User: The target is a mitochondrial-like oligoribonuclease, isoform X3, from Protostomia, or possibly one domain of it. Where does this 90-residue minibinder sit on it?

Target: MKDKILQEDIKTKPSSRLVWIDLEMTGLDVDKERIIEIACVVTEEDLTVVDKCPSIIIHQDDELLNQMSDWCVEHHGESGLTNAVKQSKITTEEAEQMVLEFLLKHTTPGTCPLAGNSVGMDKRFIDKYMPRLSQHLHYRIVDVSTVKELCRRWYPEAFNMAPKKKLSHRALDDILESLDELKYYQSVIFK

Starting binder: GVEELYRAAEELIAYMKSQRDEDVISYGQSIEHNMAKMTNPIEIAKMILRRLYKAMNKTEDPEIRKTLDKYQKIFRKILKEEEAKAAANQ

Here is the predicted structure of the unmutated complex.
């Protein structure tokens, strides 16, 4: 039974896939702050998109939102995210379940690493507030910022020629820009 | 004003590109690149503010966050002034 399940998962849900996650939070202190938006994309190992989970806006109470730094208050207020968070009926646990249901269509539990830019902060929030999602991910990460750091040190011309980040209009666009960034490094430094 | 926008943007770009944080460097480069293509001061300020927000989310260095927060306040003030001018001219 176990071997049959693993072979079917390898065939239809390859462990080589990557789970890209981008979070919006009320701030950066993992003990005080909370997740207010999560977006997720699954890619193949060659970075081809398999599927995208629409952004999920997570409800948080007014007391928490009122404690955000002035910078976060202004940014989330102008983007409409603060108002959407107040209006959302989705709890953190419900958002976690929705992302898990999406990931189970495309990945085997425990096999695919988390990917993104400076994704360590996102992982700390997921580990604390979305532990079932954390357990679904492989413990390794694919951090584009690490590749960027090495590129700057070993291939400074390639680093300076990297495509510049564009204006983002959607929560998922940042993930897609991180994908494009990693594709660039794949093409210029991992031949 | 517009003159203050360009002066503050120049200072911010130089600051971000001098940091030892690759994501902060990248956002500074992005501001520089996009600003060269833009002329509308409202759109420039909005572009800068979005990149400041993203950079502050990607760095864990509290001194970098403090400096970027100073600049976000500057650009937010400029944005409000330029939006008020535009509203008065409609």
């Amino acid at each position: 039974m176990k071997d049959k399940i693993l072979q079917e998962d390898i065939k239809t849900k390859p462990s080589s896939r990557l789970v890209w996650i981008d979070l919006e939070m009320t701030g950066l202190d993992v003990d005080k702050e909370r997740i207010i938006e999560i977006a997720c994309v699954v890619t193949e190992e060659d970075l081809t998109v398999v599927d995208k989970c629409p952004s999920i806006i997570i409800h948080q109470d007014d007391e928490l939102l009122n404690q955000m730094s002035d910078w976060c208050v202004e940014h989330h207020g102008e983007s409409g995210l603060t108002n959407a968070v107040k209006q959302s009926k989705i709890t953190t646990e419900e958002a976690e379940q929705m992302v898990l249901e999406f990931l189970l269509k495309h990945t085997t539990p425990g096999t695919c690493p988390l990917a993104g830019n400076s994704v360590g902060m996102d992982k700390r929030f997921i580990d604390k507030y979305m532990p079932r999602l954390s357990q679904h991910l492989h413990y390794r990460i694919v951090d584009v910022s690490t590749v960027k750091e090495l590129c700057r040190r070993w291939y400074p011309e390639a680093f300076n020629m990297a495509p510049k980040k564009k204006l983002s209009h959607r929560a998922l666009d940042d993930i897609l820009e991180s994908l494009d960034e990693l594709k660039y490094y794949q093409s210029v430094i991992f031949k | 004003g517009v003159e203050e926008l360009y002066r503050a943007a120049e200072e911010l770009i130089a600051y971000m590109k001098s940091q030892r944080d690759e994501d902060v460097i990248s956002y500074g480069q992005s501001i520089e690149h996009n600003m060269a293509k833009m002329t509308n001061p409202i759109e420039i300020a909005k572009m800068i503010l979005r990149r400041l927000y993203k950079a502050m989310n990607k760095t864990e260095d509290p001194e970098i966050r403090k400096t970027l927060d100073k600049y976000q306040k500057i650009f937010r003030k400029i944005l409000k002034e330029e939006e008020a001018k535009a509203a008065a001219n409609q």

Reply: The site spans the target's acidic D22 and E24, a helical patch around W71, another around K148, and the loop from K164 to H169. The binder faces it with helices 2, 3 and 4. All structures and binding effects here are computed, not measured.

User: What does the binder mutation Y53F do?

Reply: It is predicted to diminish binding sharply. On helix 3, Y53 rests against the target's W71, H75 and H76 and hydrogen-bonds to E24 and H76. Phenylalanine keeps the ring but yields no reliable pose, which suggests that the hydroxyl matters.

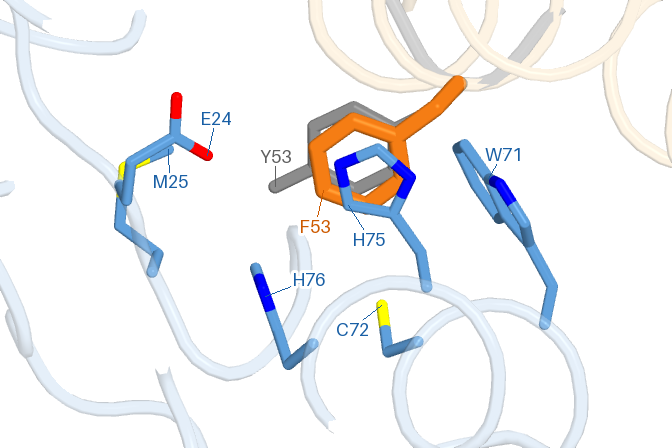
Y53F overlaid on the parent pose, with the old side chain gray, the new one orange, and target residues including E24, W71 and H76 blue. The close-ups each come from a single predicted structure, whose polar contacts are dashed; the text follows the consensus of the predictions, so the two can differ.

User: How about N57D, a turn further along?

Reply: This variant ranks far lower. N57 only grazes the target's E24, L28 and W71. The aspartate version cannot be placed with confidence, plausibly because its negative charge repels E24.

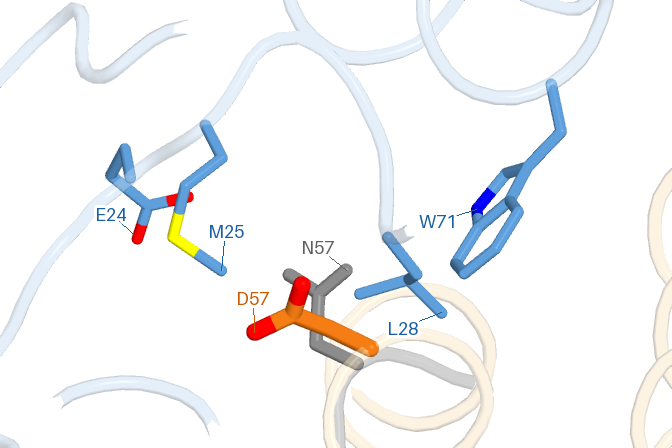
N57D on the parent pose, near target E24, L28 and W71.

User: And E22Y, on helix 2?

Reply: It is predicted to bind worse. The binder's E22 forms salt bridges with the target's R152 and R153, though it lies close to the like-charged E149. The variant's pose is uncertain, but tyrosine would give up those bridges while adding bulk.

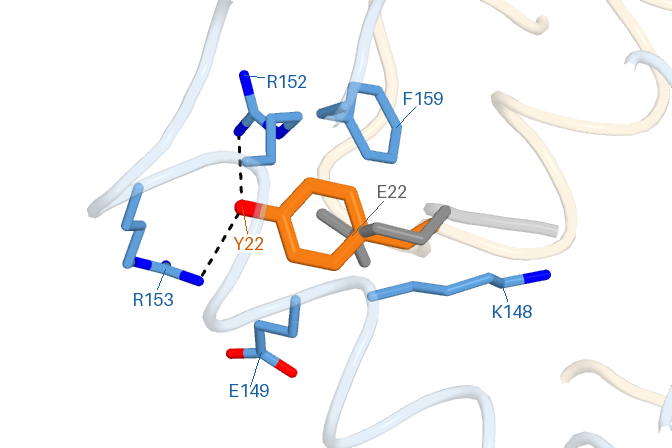
E22Y beside target E149, R152 and R153.

User: What happens with L52F?

Reply: It ranks lower. L52, on helix 3, hardly reaches the target's W71, and the variant has no dependable pose, so the contacts do not explain the loss.

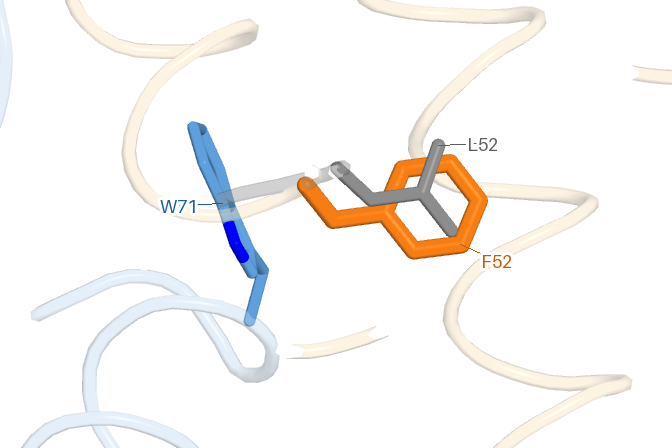
L52F on the parent pose, beside target W71.

User: What about Y53Q?

Reply: Predicted binding is much worse, and the placement is unreliable. Glutamine can form hydrogen bonds, but it probably lacks both the reach to the target's E24 and the flat surface that tyrosine presents to W71.

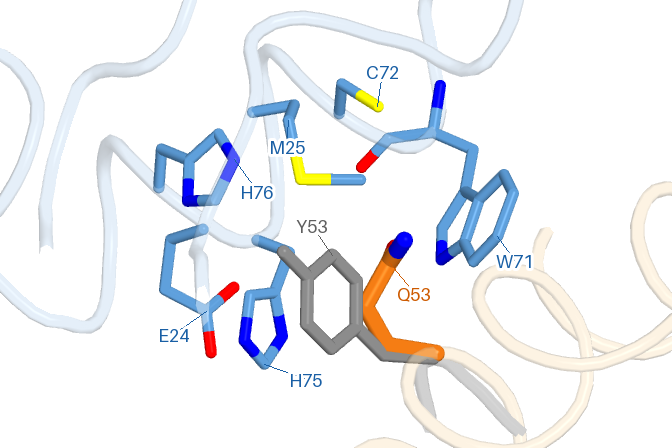
Y53Q on the parent pose, among target E24, W71, H75 and H76.

User: How does reversing a charge with E22K fare?

Reply: It ranks far lower, with no trustworthy pose. Lysine might pair with the target's E149, but it replaces two salt bridges with likely repulsion from K148, R152 and R153.

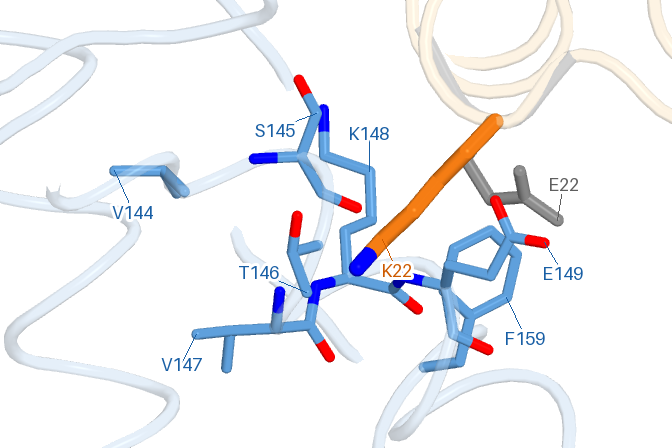
E22K on the parent pose, near target K148, E149 and F159.

User: What does S30E do?

Reply: The mutation is predicted to diminish binding. S30, on helix 2, hydrogen-bonds to the backbone of the target's K165. No clear pose emerges for glutamate, which may be too long for that close approach despite the lysines nearby.

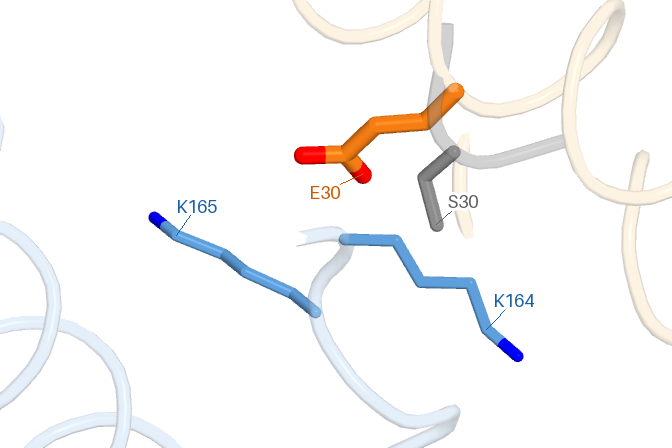
S30E beside target K164 and K165.

User: And N57K?

Reply: It is predicted to boost binding, and this variant becomes the parent sequence. Where asparagine makes little contact, lysine forms salt bridges with the target's D22 and E24, hydrogen-bonds to the L23 backbone and lies against M25. Elsewhere, the binder's R50 gains contact with H169, while Y53 loses its hydrogen bond to H76. Together with N57D, this suggests that the acidic patch favors a positive partner.

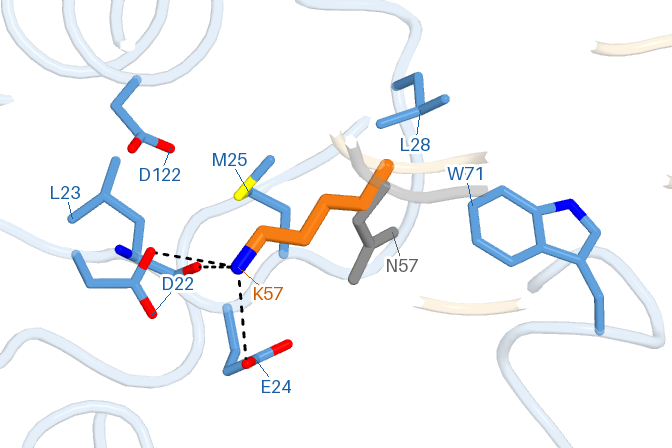
N57K with target D22, L23, E24 and M25.

User: On that parent sequence, what about R65D?

Reply: It ranks far lower and has no settled pose. R65, on helix 4, leans on the target's L28. A short aspartate would probably lose that contact, though this alone hardly explains so large a drop.

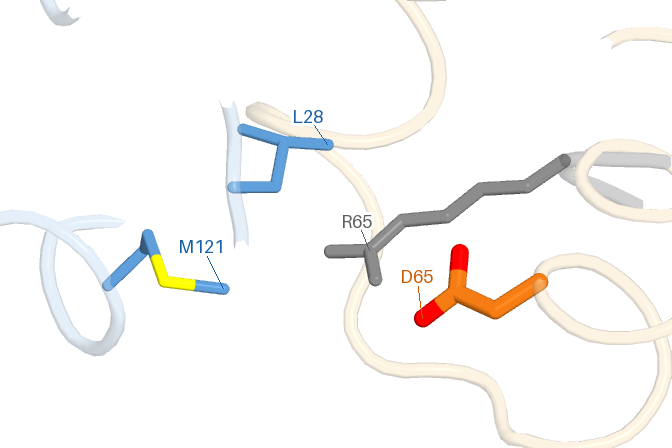
R65D near target L28 and M121.

User: Does M56I change anything?

Reply: The ranking is about level. Both hydrophobic side chains reach from helix 3 to the target's W71, so they seem to do the same job. The parent sequence keeps methionine.

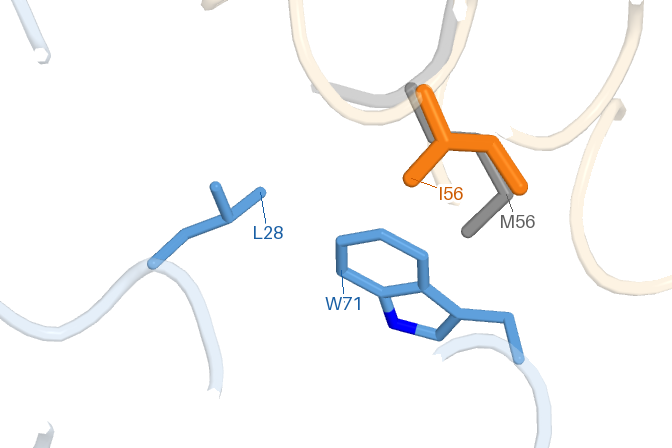
M56I near target L28 and W71.

User: How does H33E do?

Reply: It is predicted to bind worse. Like histidine, glutamate on helix 2 lies against the target's K164, but no salt bridge forms. The binder's R50 gains contact with L167, while D23 loses its hydrogen bond to the target's S145. That loss may contribute, as the local contact gives no clear reason.

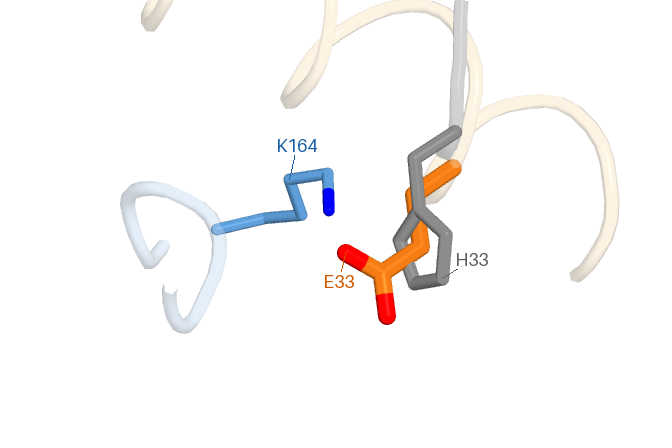
H33E beside target K164.

User: What about D23K?

Reply: This variant ranks far lower. On helix 2, D23 forms a salt bridge with the target's K148 and hydrogen-bonds to S118 and S145. Lysine gives no credible pose, probably because it breaks that network and sets two positive charges together.

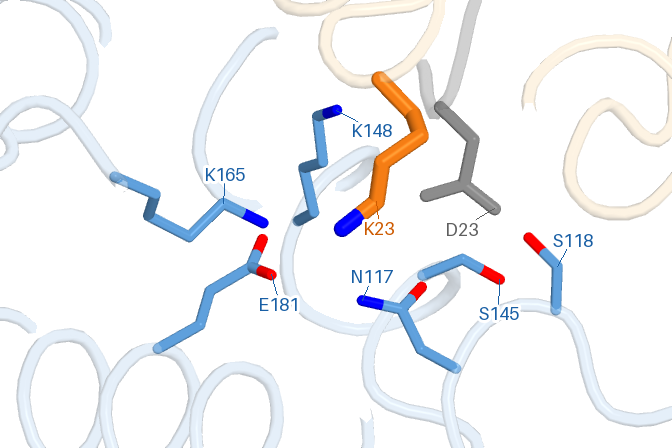
D23K among target S118, S145 and K148.

User: And Y53A?

Reply: It is predicted to diminish binding greatly, and its pose is unresolved. Alanine can supply neither the hydrogen bond to the target's E24 nor the ring against W71, H75 and H76. With Y53F and Y53Q, this points to a need for both ring and hydroxyl.

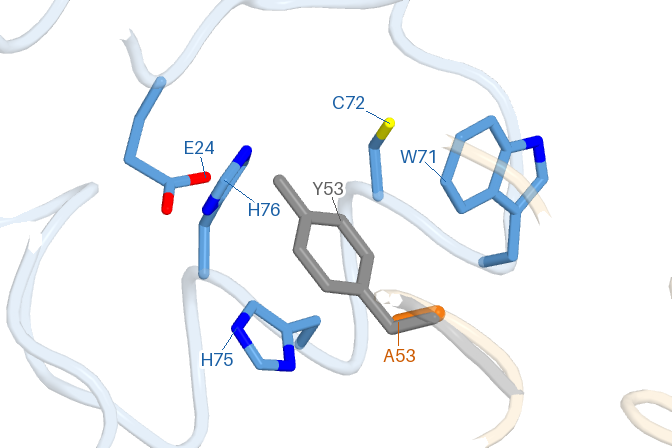
Y53A on the parent pose, among target E24, W71, H75 and H76.

User: What does E22A do?

Reply: It is predicted to bind far better, and it joins N57K in the parent sequence. Alanine gives up the salt bridges to the target's R152 and R153, yet still nestles against K148, E149 and F159, and its backbone hydrogen-bonds to E149. A closer fit without glutamate's repulsion from E149 is a plausible reason. Removing the acid cannot be enough, since tyrosine and lysine do that too.

Other contacts shift as well. The binder's K58 gains a backbone hydrogen bond to the target's S118 as D23 loses its bond there, R50 meets L167, and D21 comes near the like-charged E149.

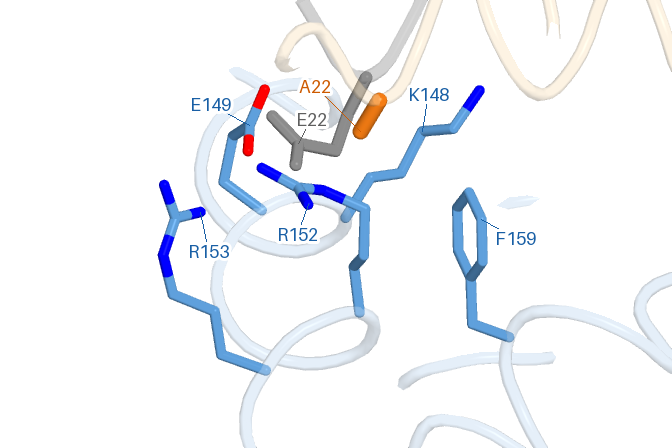
E22A with target K148, E149, R152 and F159.

User: From there, how does A22K fare?

Reply: It ranks far lower, without a convincing pose. As with E22K, a long positive side chain seems ill suited to the space beside the target's K148 and R152.

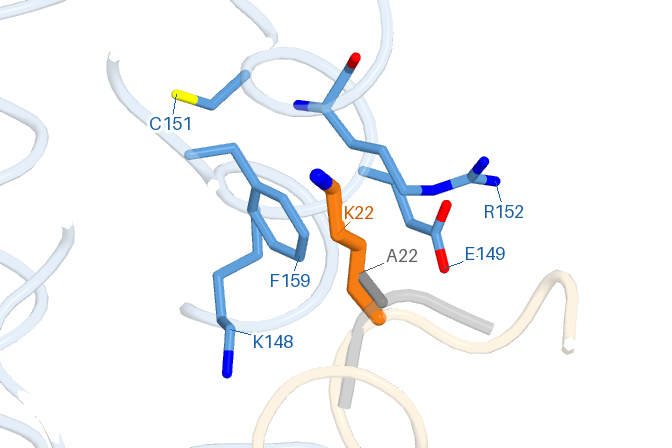
A22K on the parent pose, near target K148, E149 and R152.

User: What about R50S?

Reply: Predicted binding is essentially unchanged, and R50 stays. From helix 3, arginine lies along the target's L167, S168 and H169 and hydrogen-bonds to H169, whereas serine only brushes L167 and S168. Those arginine contacts apparently add little on balance.

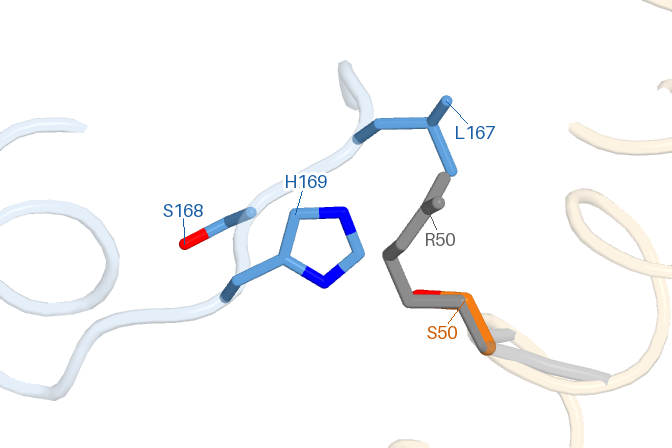
R50S beside target L167, S168 and H169.

User: And A22N?

Reply: It ranks lower. Asparagine keeps alanine's neighbors and hydrogen-bonds to the target's E149 and the S145 backbone. However, the binder's D23 trades its bond to S145 for one to S118, and K58 loses its backbone bond to S118. The larger residue may disturb the fit, even though the binder's D21 is no longer close to E149.

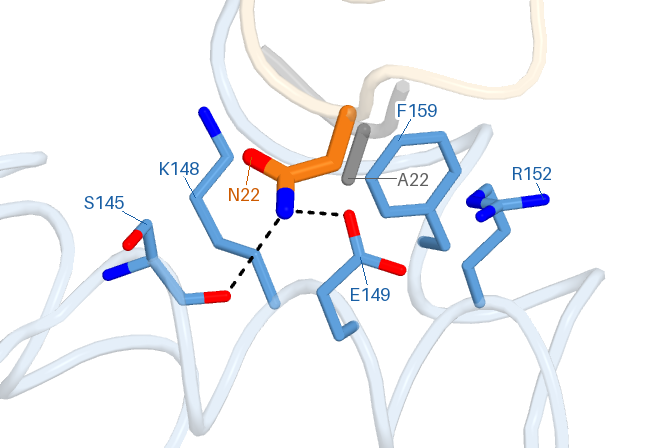
A22N among target S145, K148, E149 and F159.

User: What happens with R51G?

Reply: It is predicted to boost binding and is carried forward. R51, on helix 3, hydrogen-bonds to the backbone of the target's K165 and K166 and rests on L167, while glycine scarcely touches L167. Meanwhile the binder's D23 gains hydrogen bonds to N117 and S118, and S30 settles against K165. Glycine usually costs helix stability, but removing the bulky arginine may let helix 2 sit closer to the target.

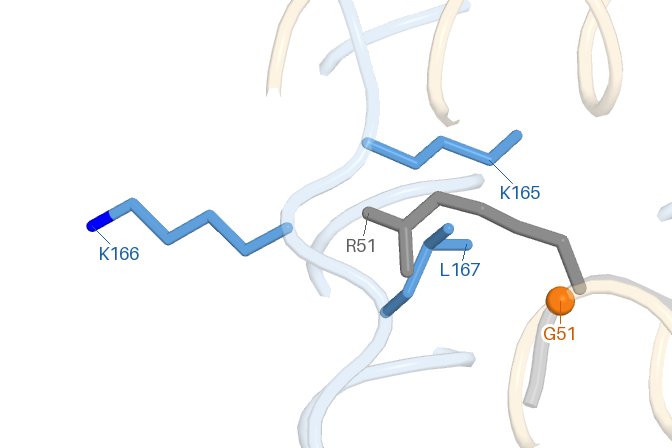
R51G beside target K165, K166 and L167.

User: Which design ranks highest overall?

Reply: The one combining N57K, E22A and R51G, which is predicted to bind far better than the start and has a confidently modelled interface.

Its sequence is: GVEELYRAAEELIAYMKSQRDADVISYGQSIEHNMAKMTNPIEIAKMILRGLYKAMKKTEDPEIRKTLDKYQKIFRKILKEEEAKAAANQ

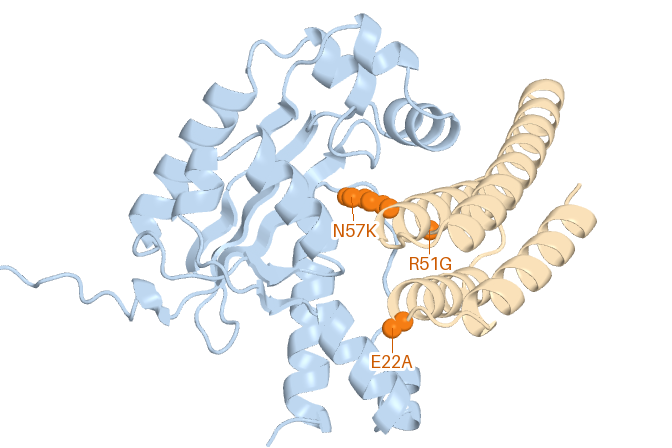
The final complex, with the target pale blue, the binder pale orange and the changes E22A, R51G and N57K as orange spheres.

User: So what does this target want from a binder?

Reply: On helix 3, the predictions favor tyrosine at 53, with its ring against the target's W71 and its hydroxyl toward E24, and lysine at 57 facing D22 and E24. On helix 2, they favor a small alanine at 22, aspartate at 23 for the target's K148 and nearby serines, and serine at 30 for the K165 backbone. Glycine is preferred to arginine at binder position 51, while R65 is worth keeping. Position 56 tolerates isoleucine, and 50 tolerates serine.

They argue against larger residues at binder position 22, lysine at 23, phenylalanine at 52, replacing Y53, and the acidic substitutions at 30, 33, 57 and 65.